The target is a nuclear transport factor 2 family protein from Mesorhizobium.

Target sequence: MTKISKNYSDVAEMLGQYFDGLYNCDAPLLGHVFHPKAQLATVSEGNLATVDIPGWLEVVAKRESPASRKEARVDRILSIEFGSQNTASARVQCAIGPKLFTDFLSLVLLADGWKIMAKVYQFEPLD

Starting minibinder sequence: DVTARFEAEVRRIRLLPDPVEQLDSIGALFERLFAGRAADGTPYTDEELQEFGAAFANALYDVVKANPNSPAAKARYREVLKRAFAKL

All structures and outcomes here are computed predictions, and none has been tested in the laboratory.

What happens when the binder takes A57I in helix 3 and K82R in helix 4? The mutant scores below the starting design, which remains the parent sequence, the best so far and the base for further substitutions. Isoleucine presses against target A12 and I77, which alanine only grazed, and arginine keeps lysine's salt bridge to target E13. However, binder A54 loses its backbone hydrogen bond to target Y8, binder R78 its salt bridge to E13, and binder L81 its contact with E13. Those losses may outweigh the added packing.

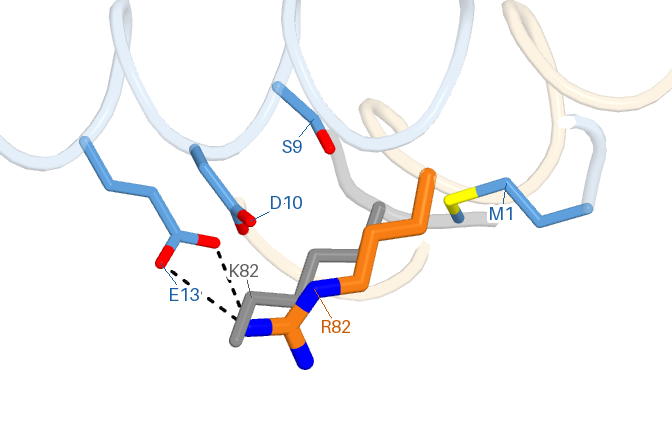
K82R near target S9, D10 and E13, with the old side chain in gray, the new one in orange and target residues in blue. Here and below, any dashes link polar atoms that lie close in one sampled model; the description keeps to bonds found in a majority of the models.

How does the binder fare with A54I and N58S in helix 3 and R78I in helix 4? It ranks far lower, and no reliable binding arrangement emerges. In the parent sequence, N58 hydrogen-bonds to the backbone of target I77 and R78 pairs with target E13. Serine may be too short for the first role and isoleucine lacks the charge for the second, but their effects cannot be separated from the added bulk at 54.

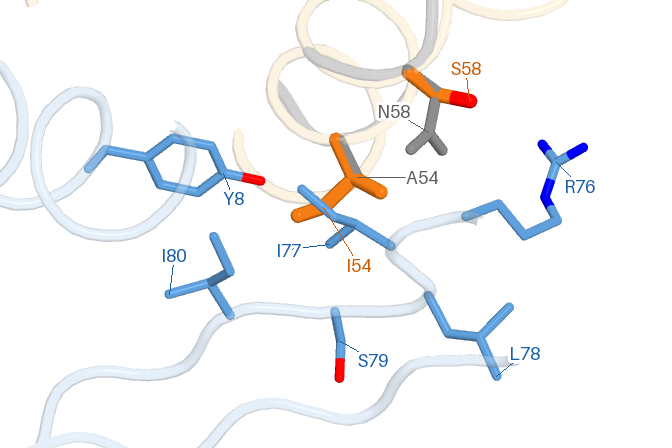
A54I and N58S laid onto the earlier design's pose, near target Y8, R76 and I77.

What does A57I do alone? It is predicted to impair binding severely, leaving the binder's placement uncertain. The alanine sits just at the edge of target A12 and I77, and a branched side chain may crowd that space. Since the mutant that also carried K82R suffered less, arginine seems to soften the damage.

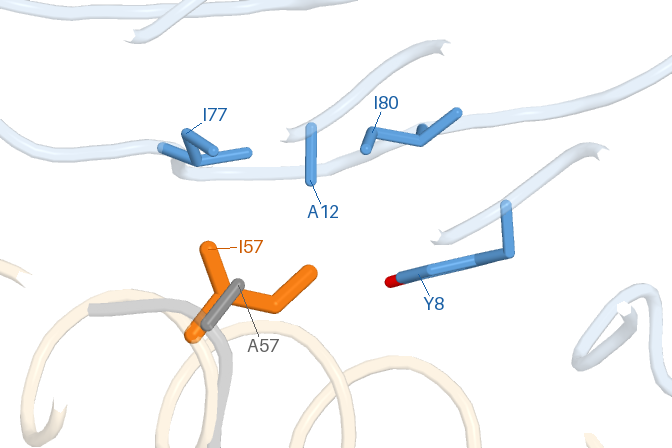
A57I beside target Y8, A12, I77 and I80.

And R78N by itself, in helix 4? This mutant scores below the parent sequence. Arginine lies against target E13 and forms a salt bridge with it, whereas the short, neutral asparagine hardly reaches it. A long, positive side chain appears better suited to this acidic spot.

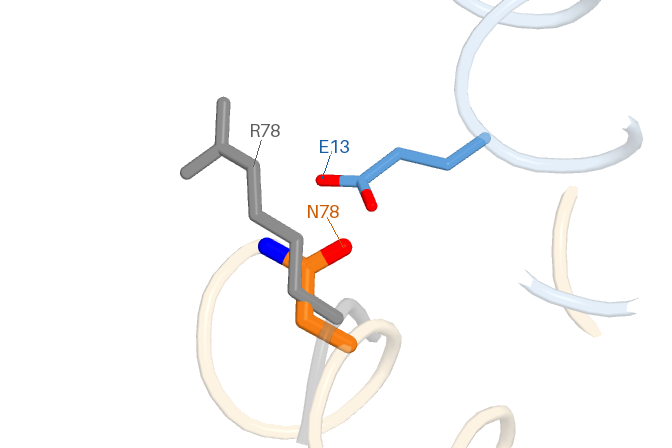
R78N beside target E13.

What comes of combining K65A in helix 3 with K74R and Y77F in helix 4? The trio is predicted to destabilize the complex greatly, and no dependable structure of it is obtained. Binder K65 rests against target R73 and holds target D75 by a salt bridge and a backbone hydrogen bond, which an alanine side chain cannot supply. That is a plausible cause, though the milder changes could matter too: binder K74 pairs with target D20, and binder Y77 skims target A12 and E13.

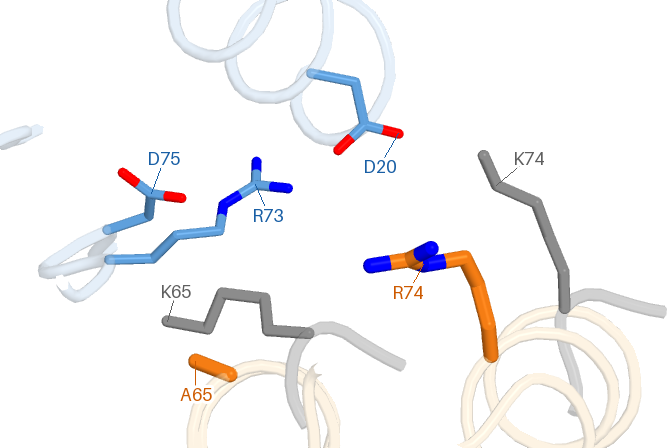
K65A and K74R near target D20, R73 and D75.

Where does Y77H in helix 4, together with A86L in the loop after it, leave the design? It ranks far below the parent sequence, without a trustworthy docked position. Binder Y77 only brushes target A12 and E13, and A86 only brushes target M1, so the contacts do not explain the drop. An effect on the binder's own fold is possible.

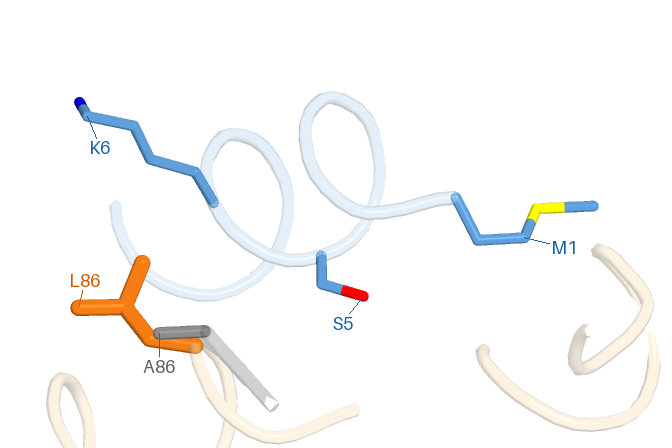
A86L near target M1, S5 and K6.

What is the effect of A54K in helix 3 with F85D in helix 4? Predicted binding is much impaired, and the model cannot place the binder with confidence. Binder F85 covers target S5, Y8 and S9, while A54 sits close enough to Y8 for a backbone hydrogen bond. Both substitutions bring charge to an uncharged patch, and aspartate also removes a broad ring, so either could be responsible.

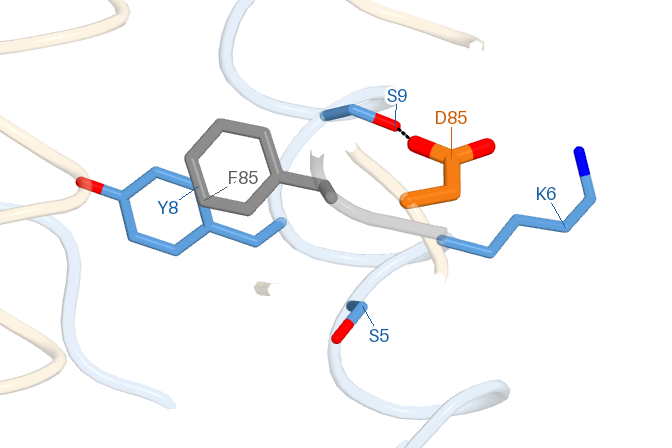
F85D near target S5, K6, Y8 and S9.

How does G53F in helix 3 work out alongside K82R in helix 4? The mutant scores far above the starting design and becomes the parent sequence. Glycine hardly met target Y8, but phenylalanine lies against it, and R82 maintains the salt bridge to target E13. The gain comes although binder Y61 loses its hydrogen bond to target R73, binder R78 its bridge to E13, and binder L81 its contact with target A12. Aromatic packing is an attractive explanation, and replacing glycine may also steady the helix, but the credit belongs to the pair.

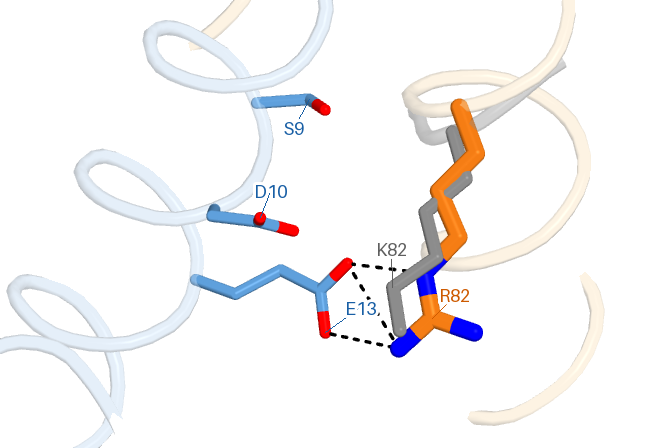
K82R beside target S9, D10 and E13.

With F53 and R82 in place, what does A57I do in helix 3? It is predicted to destabilize the complex substantially. Isoleucine again contacts target A12 and I77, and binder A54 again loses its backbone hydrogen bond to target Y8. Several polar links return, including binder R78's bridge to target E13, without making up the difference. Position 57 seems to need a small residue for the helix to seat well.

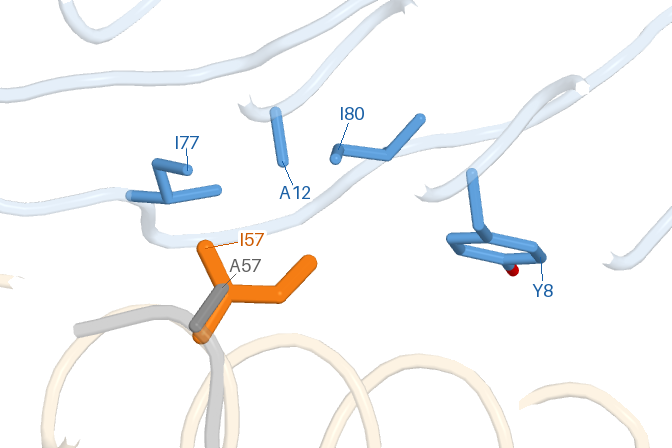
A57I among target Y8, A12, I77 and I80.

Suppose the binder takes Y61T and K65D in helix 3 and Y77K in helix 4: what follows? It ranks much lower, with no convincing fit to the target. Threonine removes the ring that lies over target G16 and hydrogen-bonds to target D20. Aspartate puts a negative charge where lysine paired with target D75, which should be repulsive. Binder position 77, on the fringe of the interface, also gains a charge, and the blame cannot be divided.

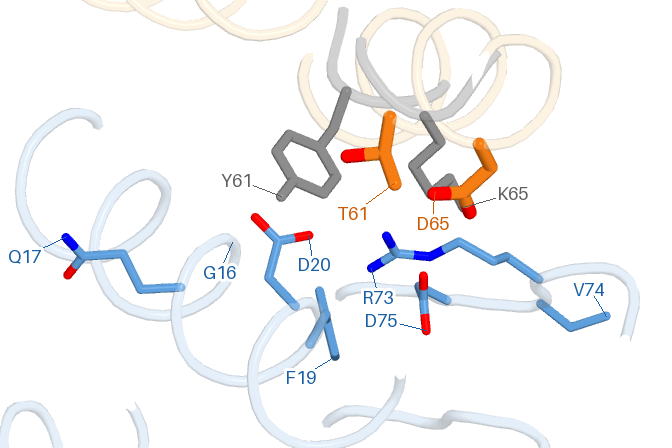
K65D and Y61T near target G16, F19, D20, R73 and D75.

What about A54M in helix 3 with L81K in helix 4? This pair scores far below the parent sequence, and the binding geometry becomes unreliable. Binder A54 now nestles against target I77, where methionine may be too long. Binder L81 rests on target S9, and lysine would replace that compact, nonpolar contact with a flexible, charged one.

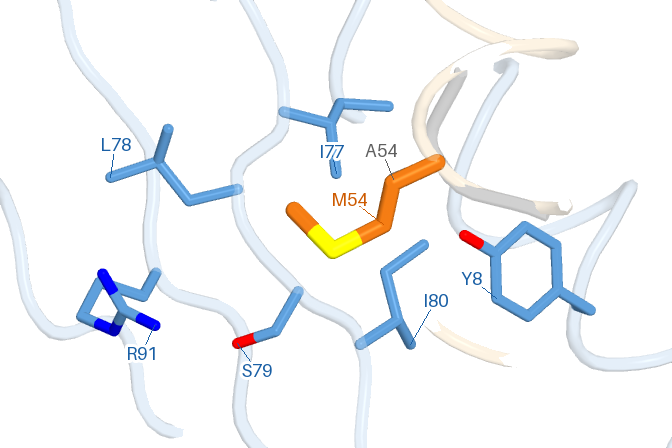
A54M laid onto the earlier design's pose, near target Y8, I77 and I80.

How does the design respond to Q50D in helix 3? Its rank is essentially unchanged, and the parent sequence is kept. Glutamine hydrogen-bonds to the backbone of target I80, while the shorter aspartate gives up that bond and only skims target Y8. Binder Y61 meanwhile gains contact with target D20. The bond from position 50 appears dispensable, or its loss is offset.

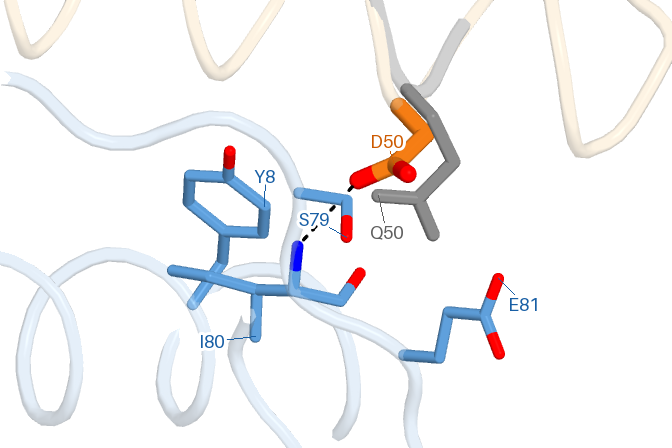
Q50D near target Y8, S79, I80 and E81.

What results from F53W in helix 3 with Y77I and F85Y in helix 4? The combination is predicted to impair binding heavily, and the binder finds no well-defined position. Binder F53 and F85 both touch target Y8, and a larger ring or an added hydroxyl may not fit there. Isoleucine also removes the ring at binder position 77, so no one substitution can be singled out.

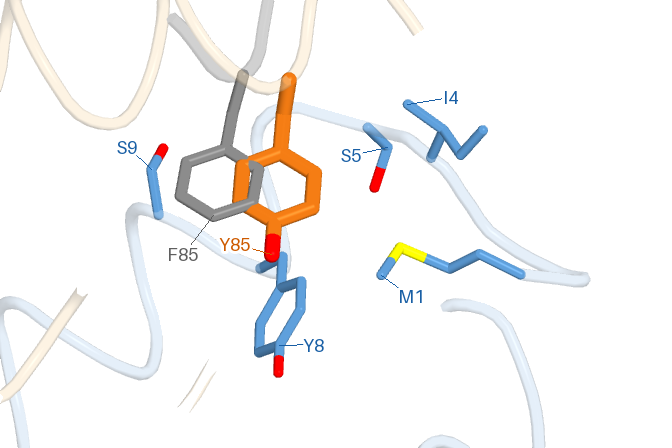
F85Y near target I4, S5, Y8 and S9.

How do K65W in helix 3 and R82Y in helix 4 compare with the residues they replace? The mutant ranks far lower. Tryptophan lies against target F19, R73 and D75, and tyrosine spreads over target S9, D10 and E13, hydrogen-bonding to D10. Yet these positions lose their salt bridges to D75 and E13. Binder Y61 also trades its bond to target D20 for one to the backbone of target A12, while binder R78 regains its bridge to E13. The broader contact seems a poor substitute for the original charge pairing.

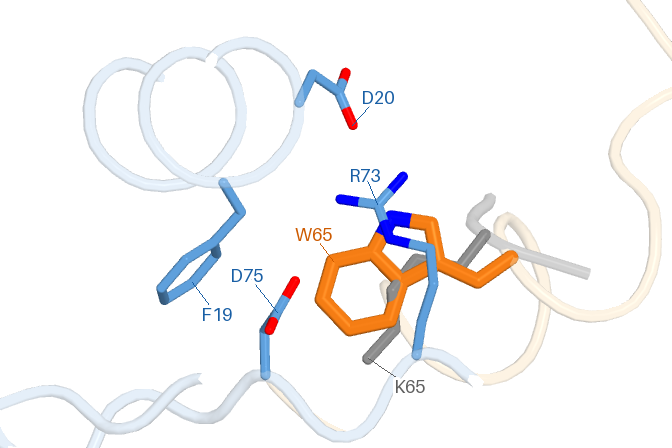
K65W beside target F19, D20, R73 and D75.

What happens with L81Y in helix 4 and L88F at the binder's tail? Together they are predicted to destabilize the complex sharply, and its structure is left in doubt. Binder L81 sits against target S9, where a tyrosine ring may be too large. L88 makes only glancing contact with target M1 and S5, which says little about phenylalanine's part.

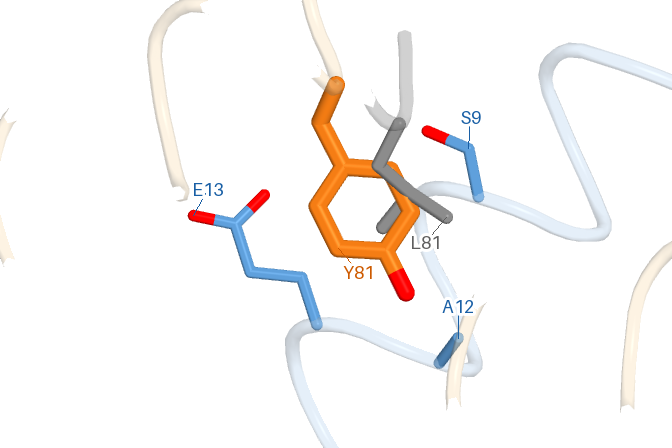
L81Y near target S9, A12 and E13.

And if F53M in helix 3 accompanies L81V and R82H in helix 4? The mutant scores far below the parent sequence and yields no credible docking. Methionine removes the ring against target Y8, valine shortens the reach toward target S9, and mostly neutral histidine is a weak replacement for arginine opposite target E13. Any of these could contribute.

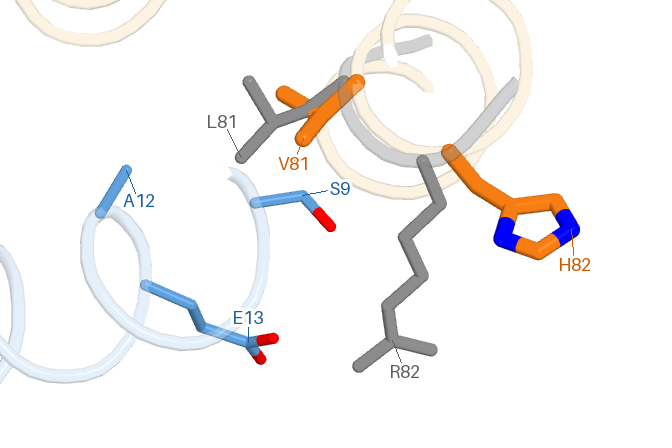
L81V and R82H near target S9, A12 and E13.

What do F52L and A54V in helix 3 do together with L88Q at the tail? They are predicted to improve binding, and this mutant becomes the parent sequence. Valine keeps position 54 against target I77, though the backbone bond to target Y8 goes. Position 52 has no lasting target contact before or after, and Q88 just grazes target I4.

The binder also shifts: its F34, in helix 2, and Q50 now meet target I4, and Q50 reaches target M1. Meanwhile Q50 releases the backbone of target I80, and binder F85 leaves target Y8. The new seating may explain the gain, but no substitution is isolated. Position 54 can evidently hold a little more than alanine in this setting.

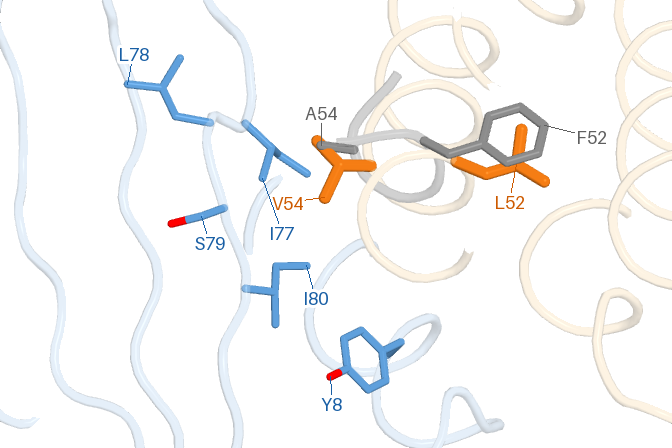
A54V and F52L, with target Y8, I77, L78, S79 and I80.

What does removing a hydroxyl through Y61F, in helix 3, do? The mutant ranks higher and takes over as the parent sequence. Tyrosine hydrogen-bonded to target D20, R73 and the backbone of G16. Phenylalanine forgoes those bonds, stays against G16 and F19, and adds contact with target I77. Binder Q50 leaves target M1 and recovers its bond to target I80, and binder R78 settles against target E13. The site seems to reward a nonpolar ring, perhaps because the hydroxyl's bonds did not repay the cost of taking it out of water.

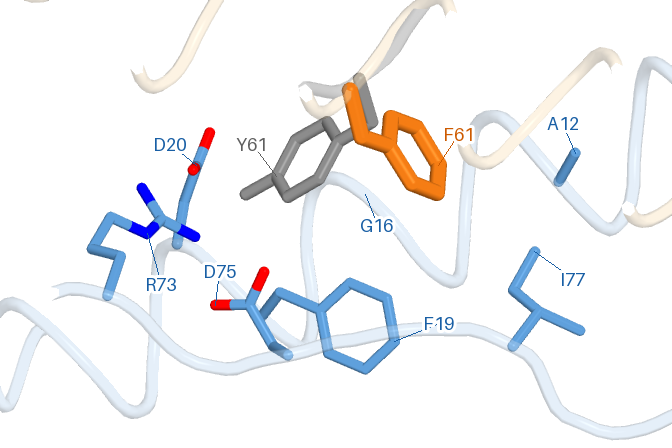
Y61F among target G16, F19, D20, R73 and I77.

How do N58Q and K65M in helix 3 fare with F85M in helix 4? They score far below the parent sequence, and the binder's location becomes uncertain. The longer glutamine may misplace the hydrogen bond to target I77's backbone. Methionine at 65 cannot form a salt bridge with target D75, and at 85 it removes the ring spanning target I4, S5, K6 and S9. Their separate effects are unknown.

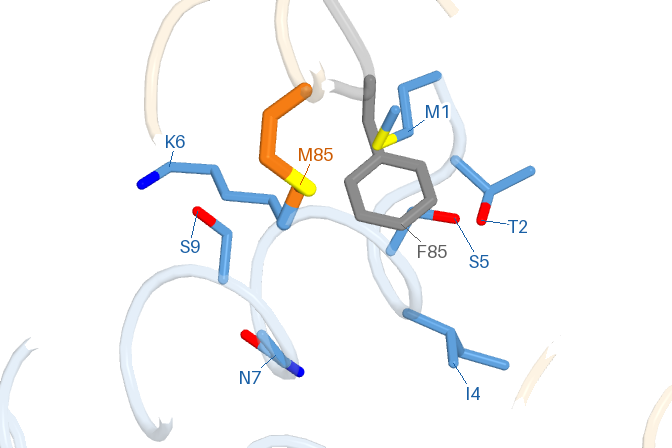
F85M near target I4, S5, K6 and S9.

The best design overall carries F52L, G53F, A54V, Y61F, K82R and L88Q. It ranks far above the starting design, and its interface is predicted with confidence.

Final sequence: DVTARFEAEVRRIRLLPDPVEQLDSIGALFERLFAGRAADGTPYTDEELQELFVAFANALFDVVKANPNSPAAKARYREVLRRAFAKQ

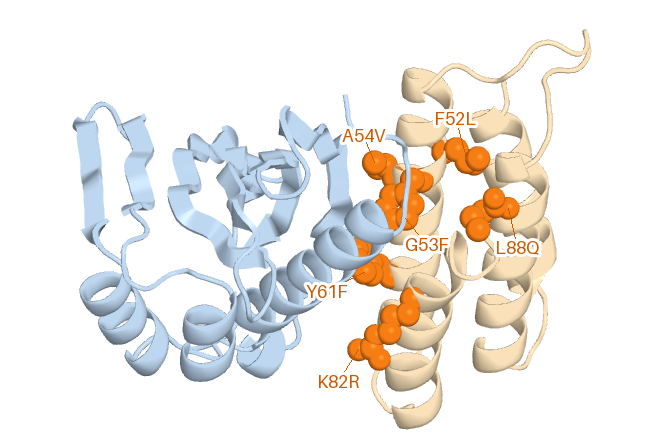
The final complex, with the target in pale blue, the binder in pale orange and side chains that differ from the start as orange spheres.

For this target, the predictions favor a nonpolar center carried by binder helices 3 and 4. Binder F53 covers target Y8, S9, A12 and I80, V54 meets target I77, and F61 lies against target G16, F19 and I77. Binder L81 and F85 line the target helix around S9, and F34 touches target I4. Around this center, the favored design keeps binder N58 bonded to the backbone of target I77 and sets long, positive side chains opposite acidic ones: binder K65 at target D75, K74 at target D20, and R78 and R82 at target E13.

The clearest single-substitution lessons are to prefer phenylalanine over tyrosine at binder position 61, keep alanine rather than isoleucine at 57, and keep arginine rather than asparagine at 78, while 50 tolerates aspartate. Evidence from combined substitutions is less certain, but it argues against removing the positive charge at 65 or 82, going larger than valine at 54, or replacing binder N58, Y77, L81, F85 or the phenylalanine at 53. Added contact alone is a poor guide, since bulkier side chains can touch more of this target and still impair predicted binding.